This site poses a mixed chemical problem: aromatic side chains on a helical surface lie among acidic and basic groups, so an antibody must cover greasy patches without stranding a charge. The target is a VapC family toxin of a type II toxin-antitoxin system, from Bacteria candidate phyla. Nothing here comes from a binding experiment: every structure and outcome is a model's prediction.

Target sequence: MKKYFIDTNYFLRFFLKEEKKQFDIIYSLFQKGINKEVKLFTSVVVFFEIYWVLSSFYKKKKNKIIEFLKKILKLNFIEFENRLILEEAVNFFQKFNLDLEDCYNLAYAKLKKANQFATFDQILNKLSAENLR

Starting antibody Fv: VH: EVQLVESGGGLVQPGGSLRLSCAASGFTFYGLIESWVRQAPGKGLEWVASILADIGMTDYADSVKGRFTISADTSKNTAYLQMNSLRAEDTAVYYCARGRFRSAKSALWGQGTLVTVSS VL: DIQMTQSPSSLSASVGDRVTITCRASQDLSKRLAWYQQKPGKAPKLLIYSRSKQRSGVPSRFSGSGSGTDFTLTISSLQPEDFATYYCQQYYQAPYTFGQGTKVEIK

Predicted complex (target, then binder):
Amino acid sequence: MKKYFIDTNYFLRFFLKEEKKQFDIIYSLFQKGINKEVKLFTSVVVFFEIYWVLSSFYKKKKNKIIEFLKKILKLNFIEFENRLILEEAVNFFQKFNLDLEDCYNLAYAKLKKANQFATFDQILNKLSAENLR
Amino acid sequence: EVQLVESGGGLVQPGGSLRLSCAASGFTFYGLIESWVRQAPGKGLEWVASILADIGMTDYADSVKGRFTISADTSKNTAYLQMNSLRAEDTAVYYCARGRFRSAKSALWGQGTLVTVSS
Amino acid sequence: DIQMTQSPSSLSASVGDRVTITCRASQDLSKRLAWYQQKPGKAPKLLIYSRSKQRSGVPSRFSGSGSGTDFTLTISSLQPEDFATYYCQQYYQAPYTFGQGTKVEIK
Repeated sequence: MKKYFIDTNYFLRFFLKEEKKQFDIIYSLFQKGINKEVKLFTSVVVFFEIYWVLSSFYKKKKNKIIEFLKKILKLNFIEFENRLILEEAVNFFQKFNLDLEDCYNLAYAKLKKANQFATFDQILNKLSAENLR
Repeated sequence: EVQLVESGGGLVQPGGSLRLSCAASGFTFYGLIESWVRQAPGKGLEWVASILADIGMTDYADSVKGRFTISADTSKNTAYLQMNSLRAEDTAVYYCARGRFRSAKSALWGQGTLVTVSS
Repeated sequence: DIQMTQSPSSLSASVGDRVTITCRASQDLSKRLAWYQQKPGKAPKLLIYSRSKQRSGVPSRFSGSGSGTDFTLTISSLQPEDFATYYCQQYYQAPYTFGQGTKVEIK
């Protein structure tokens, strides 16, 4: 069975539909993944690049970025590196005034049963004490 | 160690064109953002353009849209700024800068190249 | 576009003084705020990123803080080599705007 790594632009072109020909190519591949004819997977690096591109180049507001990231994580036919940690990171991103990277690190620390962050950031220090008990 | 070296600056008449190059030595990562930042004599820093070369995304300051084009050749580890229809107000030192993945913050800077637009 | 308002535009201080420089953004930046130092004739140098994270090799007297839209760069004990202009920059979304700069003069 062929395995395909799904790059950042595949997610962006699929959901934003800016390029018809590219969308059709991606849709065809995703259908093969849904039908289990191929295996599709991606990485945390791609997930964070999507976040950055949406905020920086597409200039989406935070709530729209969260909606987009949640839609991506619902693509159950695509294997995501650390999907459960990414889902928790998005929940923290919605809840706290932190960037997504800090939210991911907080979610990862929680998975590893850390008691607190070793950090000089007072906001992150307080949040970690409240959320890692 | 990674270094950035700008080239292509010089004296040009209004309405003219220049192409700036920013060559990097050393290791390159996916997801790098490359930026051009300029500083007119005695003035502050002004962001000009950025490119995220691995996905082909670009953006520009309003003051240069339609006149300047940023591009990258990842095989040569080099970014370019094509400057057309130059104006006196484009006179500045042009820095290239590179940020880490997921960030336009500029951790690496070149030493700048002077562009003078004058009759 | 995100506006960055930096103050003061200049200041004079003595060696050993505590110096603070402020920067206000027109919207929340999700911590994507950087501080740069630029000495005359030199390229800018990144000091602080993610609002409060110090870049490796930067002296410990430089710190960043802030919340929401208000950010502060602090130099806890000013040294002669800290004579420079300091800039904040938001890197949340393009255009990646800089503050107008703060010139720090050593008296």

Numbering is sequential along each chain. Each candidate is made from the incumbent, the best design so far, and compared with it.

Problem: What does light-chain A94F do in CDR-L3?

Solution: Predicted affinity rises, and the candidate becomes the incumbent. Ala94 made only backbone hydrogen bonds, to target Ser56 and Lys59. Phenylalanine keeps the first and adds packing against target Trp52, Ser56 and Phe57. The ring probably helps by covering aromatic surface that a methyl group cannot reach.

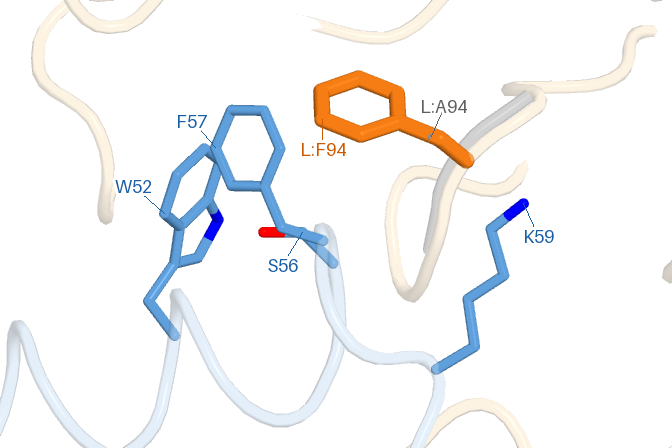
Light-chain A94F, with the old side chain gray, the new one orange, and target Trp52, Ser56, Phe57 and Lys59 blue. In every panel, a dashed line is a polar contact in that particular model; the text follows the consensus of the predictions, so the two can differ.

Problem: How do light-chain S50G and R51N fare together in CDR-L2?

Solution: The candidate ranks about level, so the incumbent stays. Ser50 grazed target Asp99 and Arg51 lay against target Ile123, while neither new residue holds a steady contact. Light-chain Lys31 also loses its salt bridge to target Asp102. These contacts seem dispensable in this design.

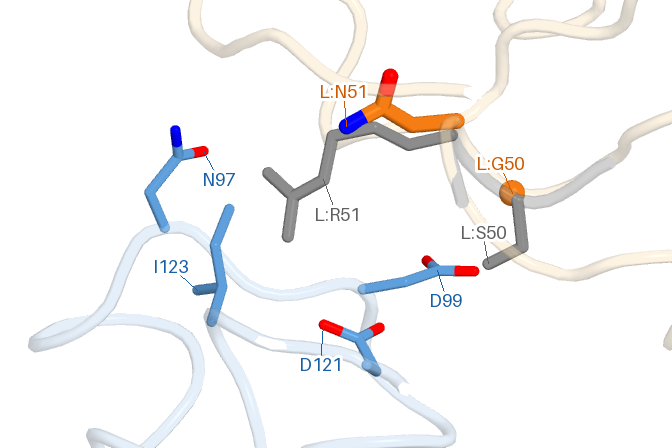
Light-chain S50G and R51N near target Asn97, Asp99, Asp121 and Ile123.

Problem: What follows from heavy-chain M57I, in CDR-H2, with light-chain R51K?

Solution: Predicted affinity holds steady, and neither replacement is kept. Isoleucine retains methionine's packing on target Val53 and Phe57 but misses Tyr58, and lysine gives up arginine's contact with target Ile123. Conserving hydrophobic character and positive charge may be why the pair is tolerated.

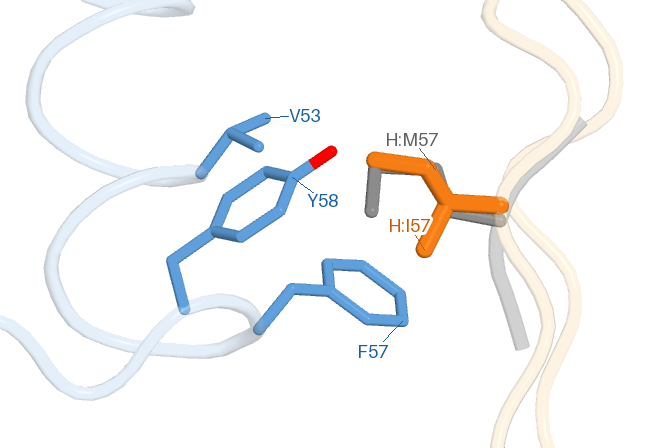
Heavy-chain M57I beside target Val53, Phe57 and Tyr58.

Problem: What happens with heavy-chain T58S and D59W in CDR-H2?

Solution: The candidate scores below the incumbent and is dropped. Thr58 brushed target Phe57, and Asp59 packed against it. The new complex cannot be modelled reliably, so its contacts are unknown. Tryptophan may be too bulky here, but the two replacements cannot be separated.

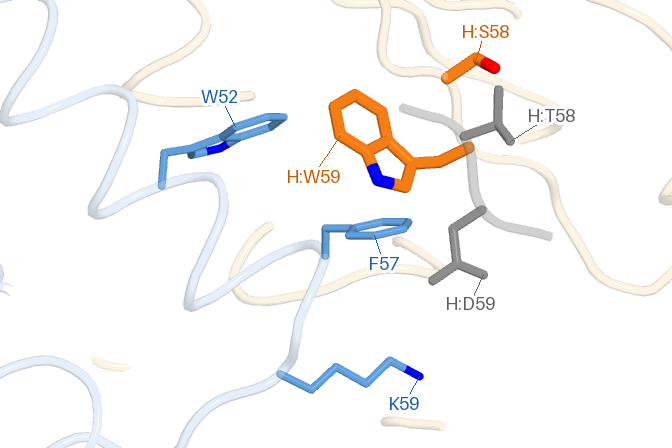
Heavy-chain T58S and D59W with target Trp52, Phe57 and Lys59.

Problem: How does CDR-H3 respond to heavy-chain F101G with R102P?

Solution: The ranking is essentially unchanged, and the incumbent remains. Phe101 packed on target Phe48, Glu49 and Trp52, whereas glycine only skims Trp52. Arg102 lay against target Phe48 and formed a salt bridge with Glu101; proline instead rests on target Tyr51 and Trp52. Its ring may offset some of the lost packing.

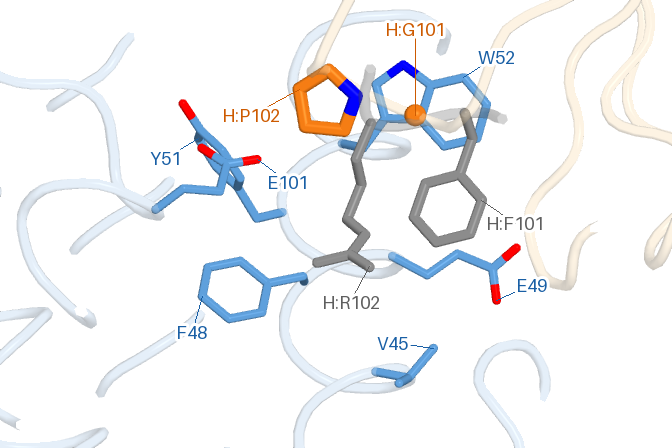
Heavy-chain F101G and R102P among target Phe48, Glu49, Tyr51, Trp52 and Glu101.

Problem: What is the effect of heavy-chain M57L with S103G, in CDR-H2 and CDR-H3?

Solution: This candidate is predicted to bind more tightly, and both replacements carry forward. Leucine covers target Val53 and Phe57 as methionine did, though it misses Tyr58 in this pose. Position 103 has no steady contact before or after. The contacts do not explain the gain, and neither replacement can take sole credit.

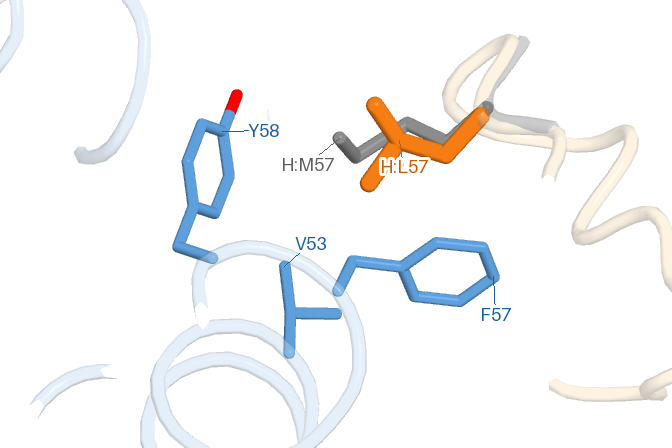
Heavy-chain M57L against target Val53, Phe57 and Tyr58.

Problem: What does light-chain S30I do in CDR-L1?

Solution: It scores on a par with the incumbent and is not adopted. Serine made only glancing contact with target Tyr51 and Asp99, while isoleucine packs against target Lys62, Phe93 and Asp99. Covering this partly charged patch evidently brings no clear benefit by itself.

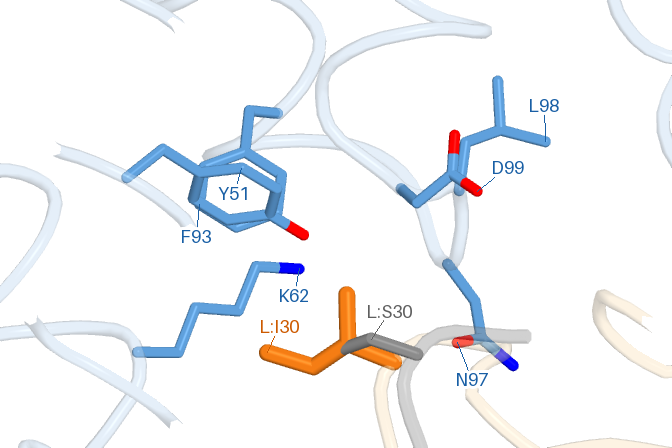
Light-chain S30I near target Tyr51, Lys62, Phe93 and Asp99.

Problem: How do heavy-chain L57I and D59G fare as a pair?

Solution: Predicted affinity falls steeply, and the pair is discarded. Leu57 covered target Val53 and Phe57, while Asp59 packed on target Phe57 and paired with Lys59. No trustworthy pose emerges for the candidate. Since isoleucine at 57 was tolerated earlier, suspicion falls on the glycine, which removes a charge and may loosen the loop.

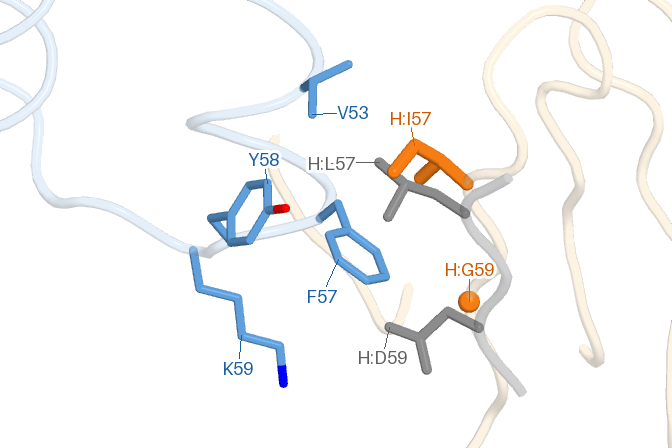
Heavy-chain L57I and D59G with target Val53, Phe57, Tyr58 and Lys59.

Problem: What comes of reversing a CDR-H2 charge with heavy-chain D54R?

Solution: The candidate ranks much the same, leaving the incumbent in place. Aspartate sat near the like charge of target Glu49, and arginine forms salt bridges with both Glu49 and Asp7. The cost of stripping water from these charges may cancel their attraction, and heavy-chain Ile55 also loses contact with target Val53.

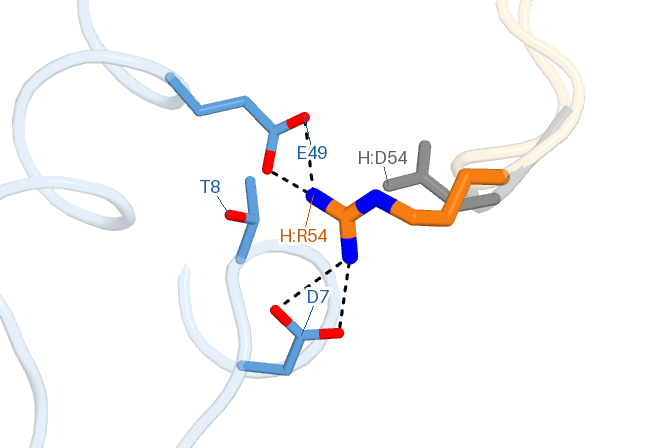
Heavy-chain D54R beside target Asp7, Thr8 and Glu49.

Problem: What happens when light-chain R51A is made alone?

Solution: The candidate is predicted to bind more weakly and is set aside. In this incumbent, Arg51 pairs with target Asp121 and packs on Ile123; alanine does neither. The lost salt bridge is a plausible cause. However, asparagine and lysine were tolerated in earlier pairs, when that bridge was not seen, so arginine's value may depend on context.

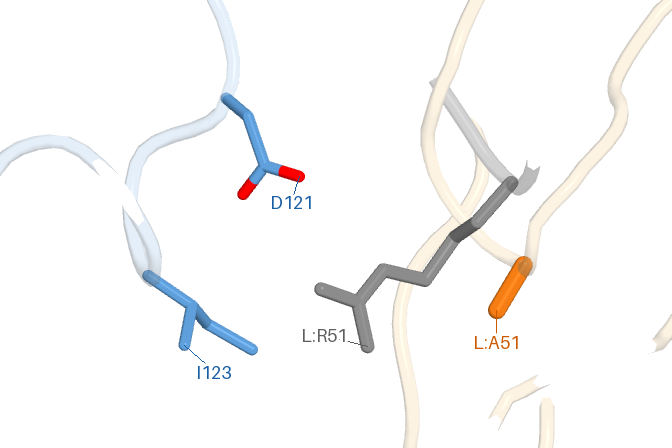
Light-chain R51A with target Asp121 and Ile123.

Problem: How does heavy-chain I33L, in CDR-H1, combine with light-chain S30I?

Solution: The pair ranks higher and becomes the incumbent. Leu33 packs on target Trp52 and Phe57, just as isoleucine did. Light-chain Ile30 replaces serine's faint contacts with packing on target Lys62, Phe93 and Leu98. Because S30I alone was neutral, the gain appears to need Leu33, either by itself or in combination. Its different branching may fit the rings better.

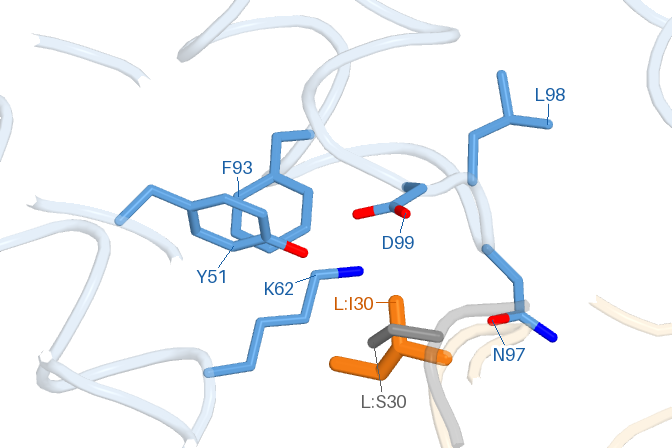
Light-chain S30I near target Lys62, Phe93, Leu98 and Asp99.

Problem: What do heavy-chain D54E and L57W do together?

Solution: The candidate scores far below the incumbent and is rejected. Asp54 made a backbone hydrogen bond to target Asn9 and sat near Glu49, while Leu57 packed on target Val53, Phe57 and Tyr58. The new pose is too uncertain to interpret. A longer acid could approach target Glu49 more closely, and tryptophan could crowd leucine's space.

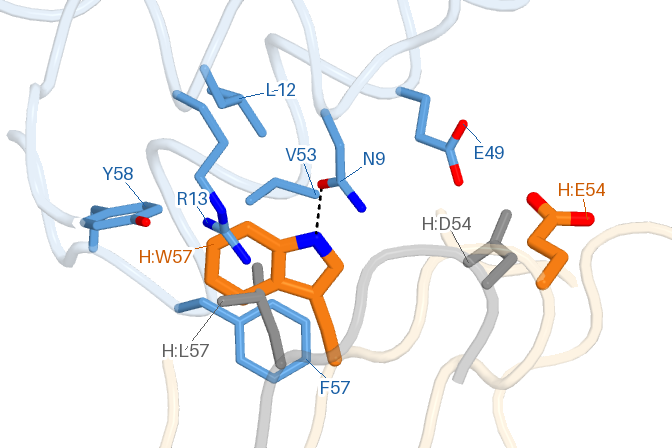
Heavy-chain D54E and L57W with target Asn9, Glu49, Val53, Phe57 and Tyr58.

Problem: What is the result of heavy-chain L33R?

Solution: Predicted affinity falls, so leucine stays. Arginine gains a salt bridge to target Glu49 but abandons the packing on target Trp52 and Phe57, and heavy-chain Phe101 loses Trp52 too. Nonpolar cover for these rings appears to be worth more than the ion pair.

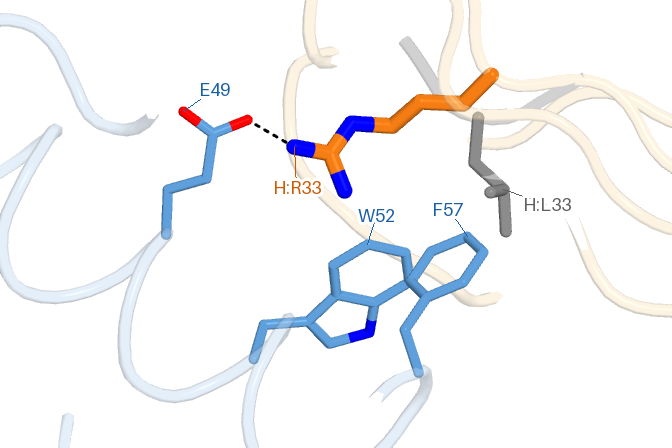
Heavy-chain L33R among target Glu49, Trp52 and Phe57.

Problem: How does heavy-chain R102S fare?

Solution: It ranks alongside the incumbent, which is retained. Here arginine only grazes target Phe48, Trp52 and Glu101, while serine packs on Trp52 and hydrogen-bonds to Glu101. Together with the earlier proline, this suggests that position 102 needs neither length nor charge.

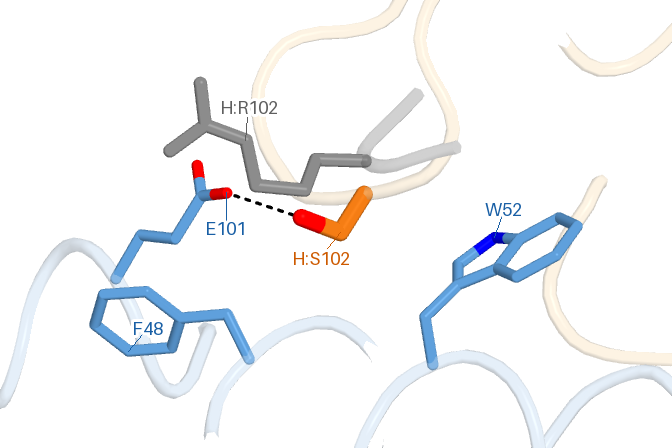
Heavy-chain R102S beside target Phe48, Trp52 and Glu101.

Problem: What does light-chain S52T do in CDR-L2?

Solution: The candidate scores above the incumbent and takes its place. Serine had a marginal contact with target Asp121, and threonine has no steady contact at all. Elsewhere, light-chain Ile30 gains packing on target Asn97, and light-chain Arg32 loses packing on target Tyr51. The contacts offer no clear explanation, so the effect may be indirect.

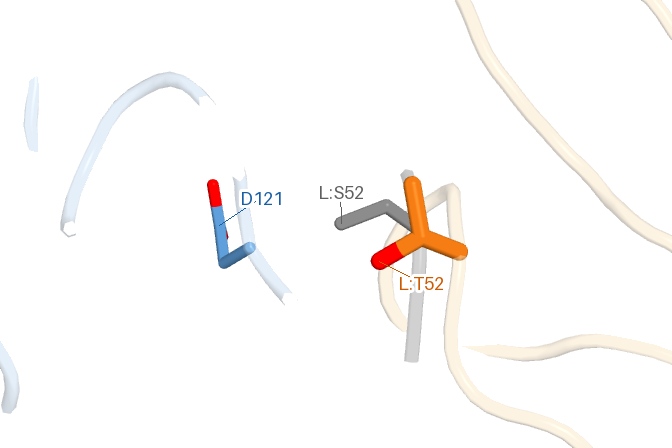
Light-chain S52T near target Asp121.

Problem: What follows from heavy-chain D54E with L57H?

Solution: It ranks far worse, and the incumbent stands. Asp54 lightly touched target Asn9, whereas glutamate sits close to the like charge of target Glu49. Histidine keeps target Phe57 and hydrogen-bonds to Tyr58, but loses leucine's packing on Val53 and Tyr58. Heavy-chain Leu33 also loses target Phe57. Charge repulsion and a polar ring on a greasy patch may both contribute, though neither is tested alone.

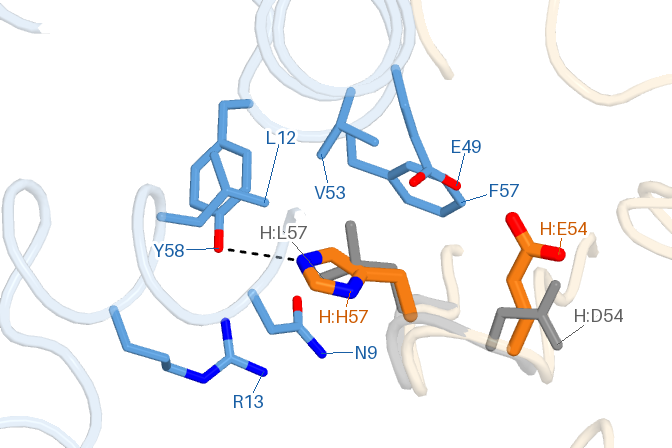
Heavy-chain D54E and L57H with target Asn9, Glu49, Val53, Phe57 and Tyr58.

The best design overall carries heavy-chain I33L, M57L and S103G with light-chain S30I, S52T and A94F. It ranks far better than the start, and its interface is predicted with moderate confidence.

Final sequences: VH: EVQLVESGGGLVQPGGSLRLSCAASGFTFYGLLESWVRQAPGKGLEWVASILADIGLTDYADSVKGRFTISADTSKNTAYLQMNSLRAEDTAVYYCARGRFRGAKSALWGQGTLVTVSS VL: DIQMTQSPSSLSASVGDRVTITCRASQDLIKRLAWYQQKPGKAPKLLIYSRTKQRSGVPSRFSGSGSGTDFTLTISSLQPEDFATYYCQQYYQFPYTFGQGTKVEIK

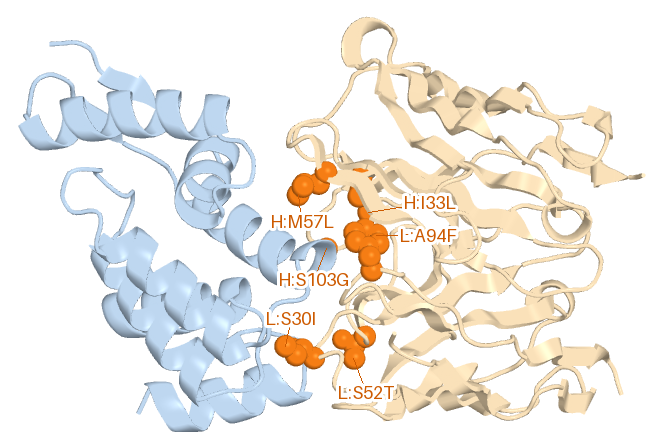
The whole final complex, with the target pale blue, the binder pale orange and the side chains that differ from the start as orange spheres.

The predictions favor nonpolar cover for the target's aromatic patch, especially Phe57. That means phenylalanine at light-chain 94 and aliphatic side chains at heavy-chain 33 and 57, with leucine at both in the best design. Around this core, they favor keeping heavy-chain Asp59 near target Phe57 and Lys59, and light-chain Arg51 at target Asp121. Light-chain Lys31 and Arg32 also meet target acids in the final model, though neither is varied. Threonine is preferred to serine at light-chain 52 for unclear reasons, and heavy-chain 101 and 102 tolerate the smaller residues tried.

The predictions disfavor arginine at heavy-chain 33, alanine at light-chain 51, glutamate at heavy-chain 54 combined with tryptophan or histidine at 57, and both pairs that replace heavy-chain Asp59. New salt bridges to target Glu49 bring no predicted gain and are a poor trade for packing on the aromatic rings.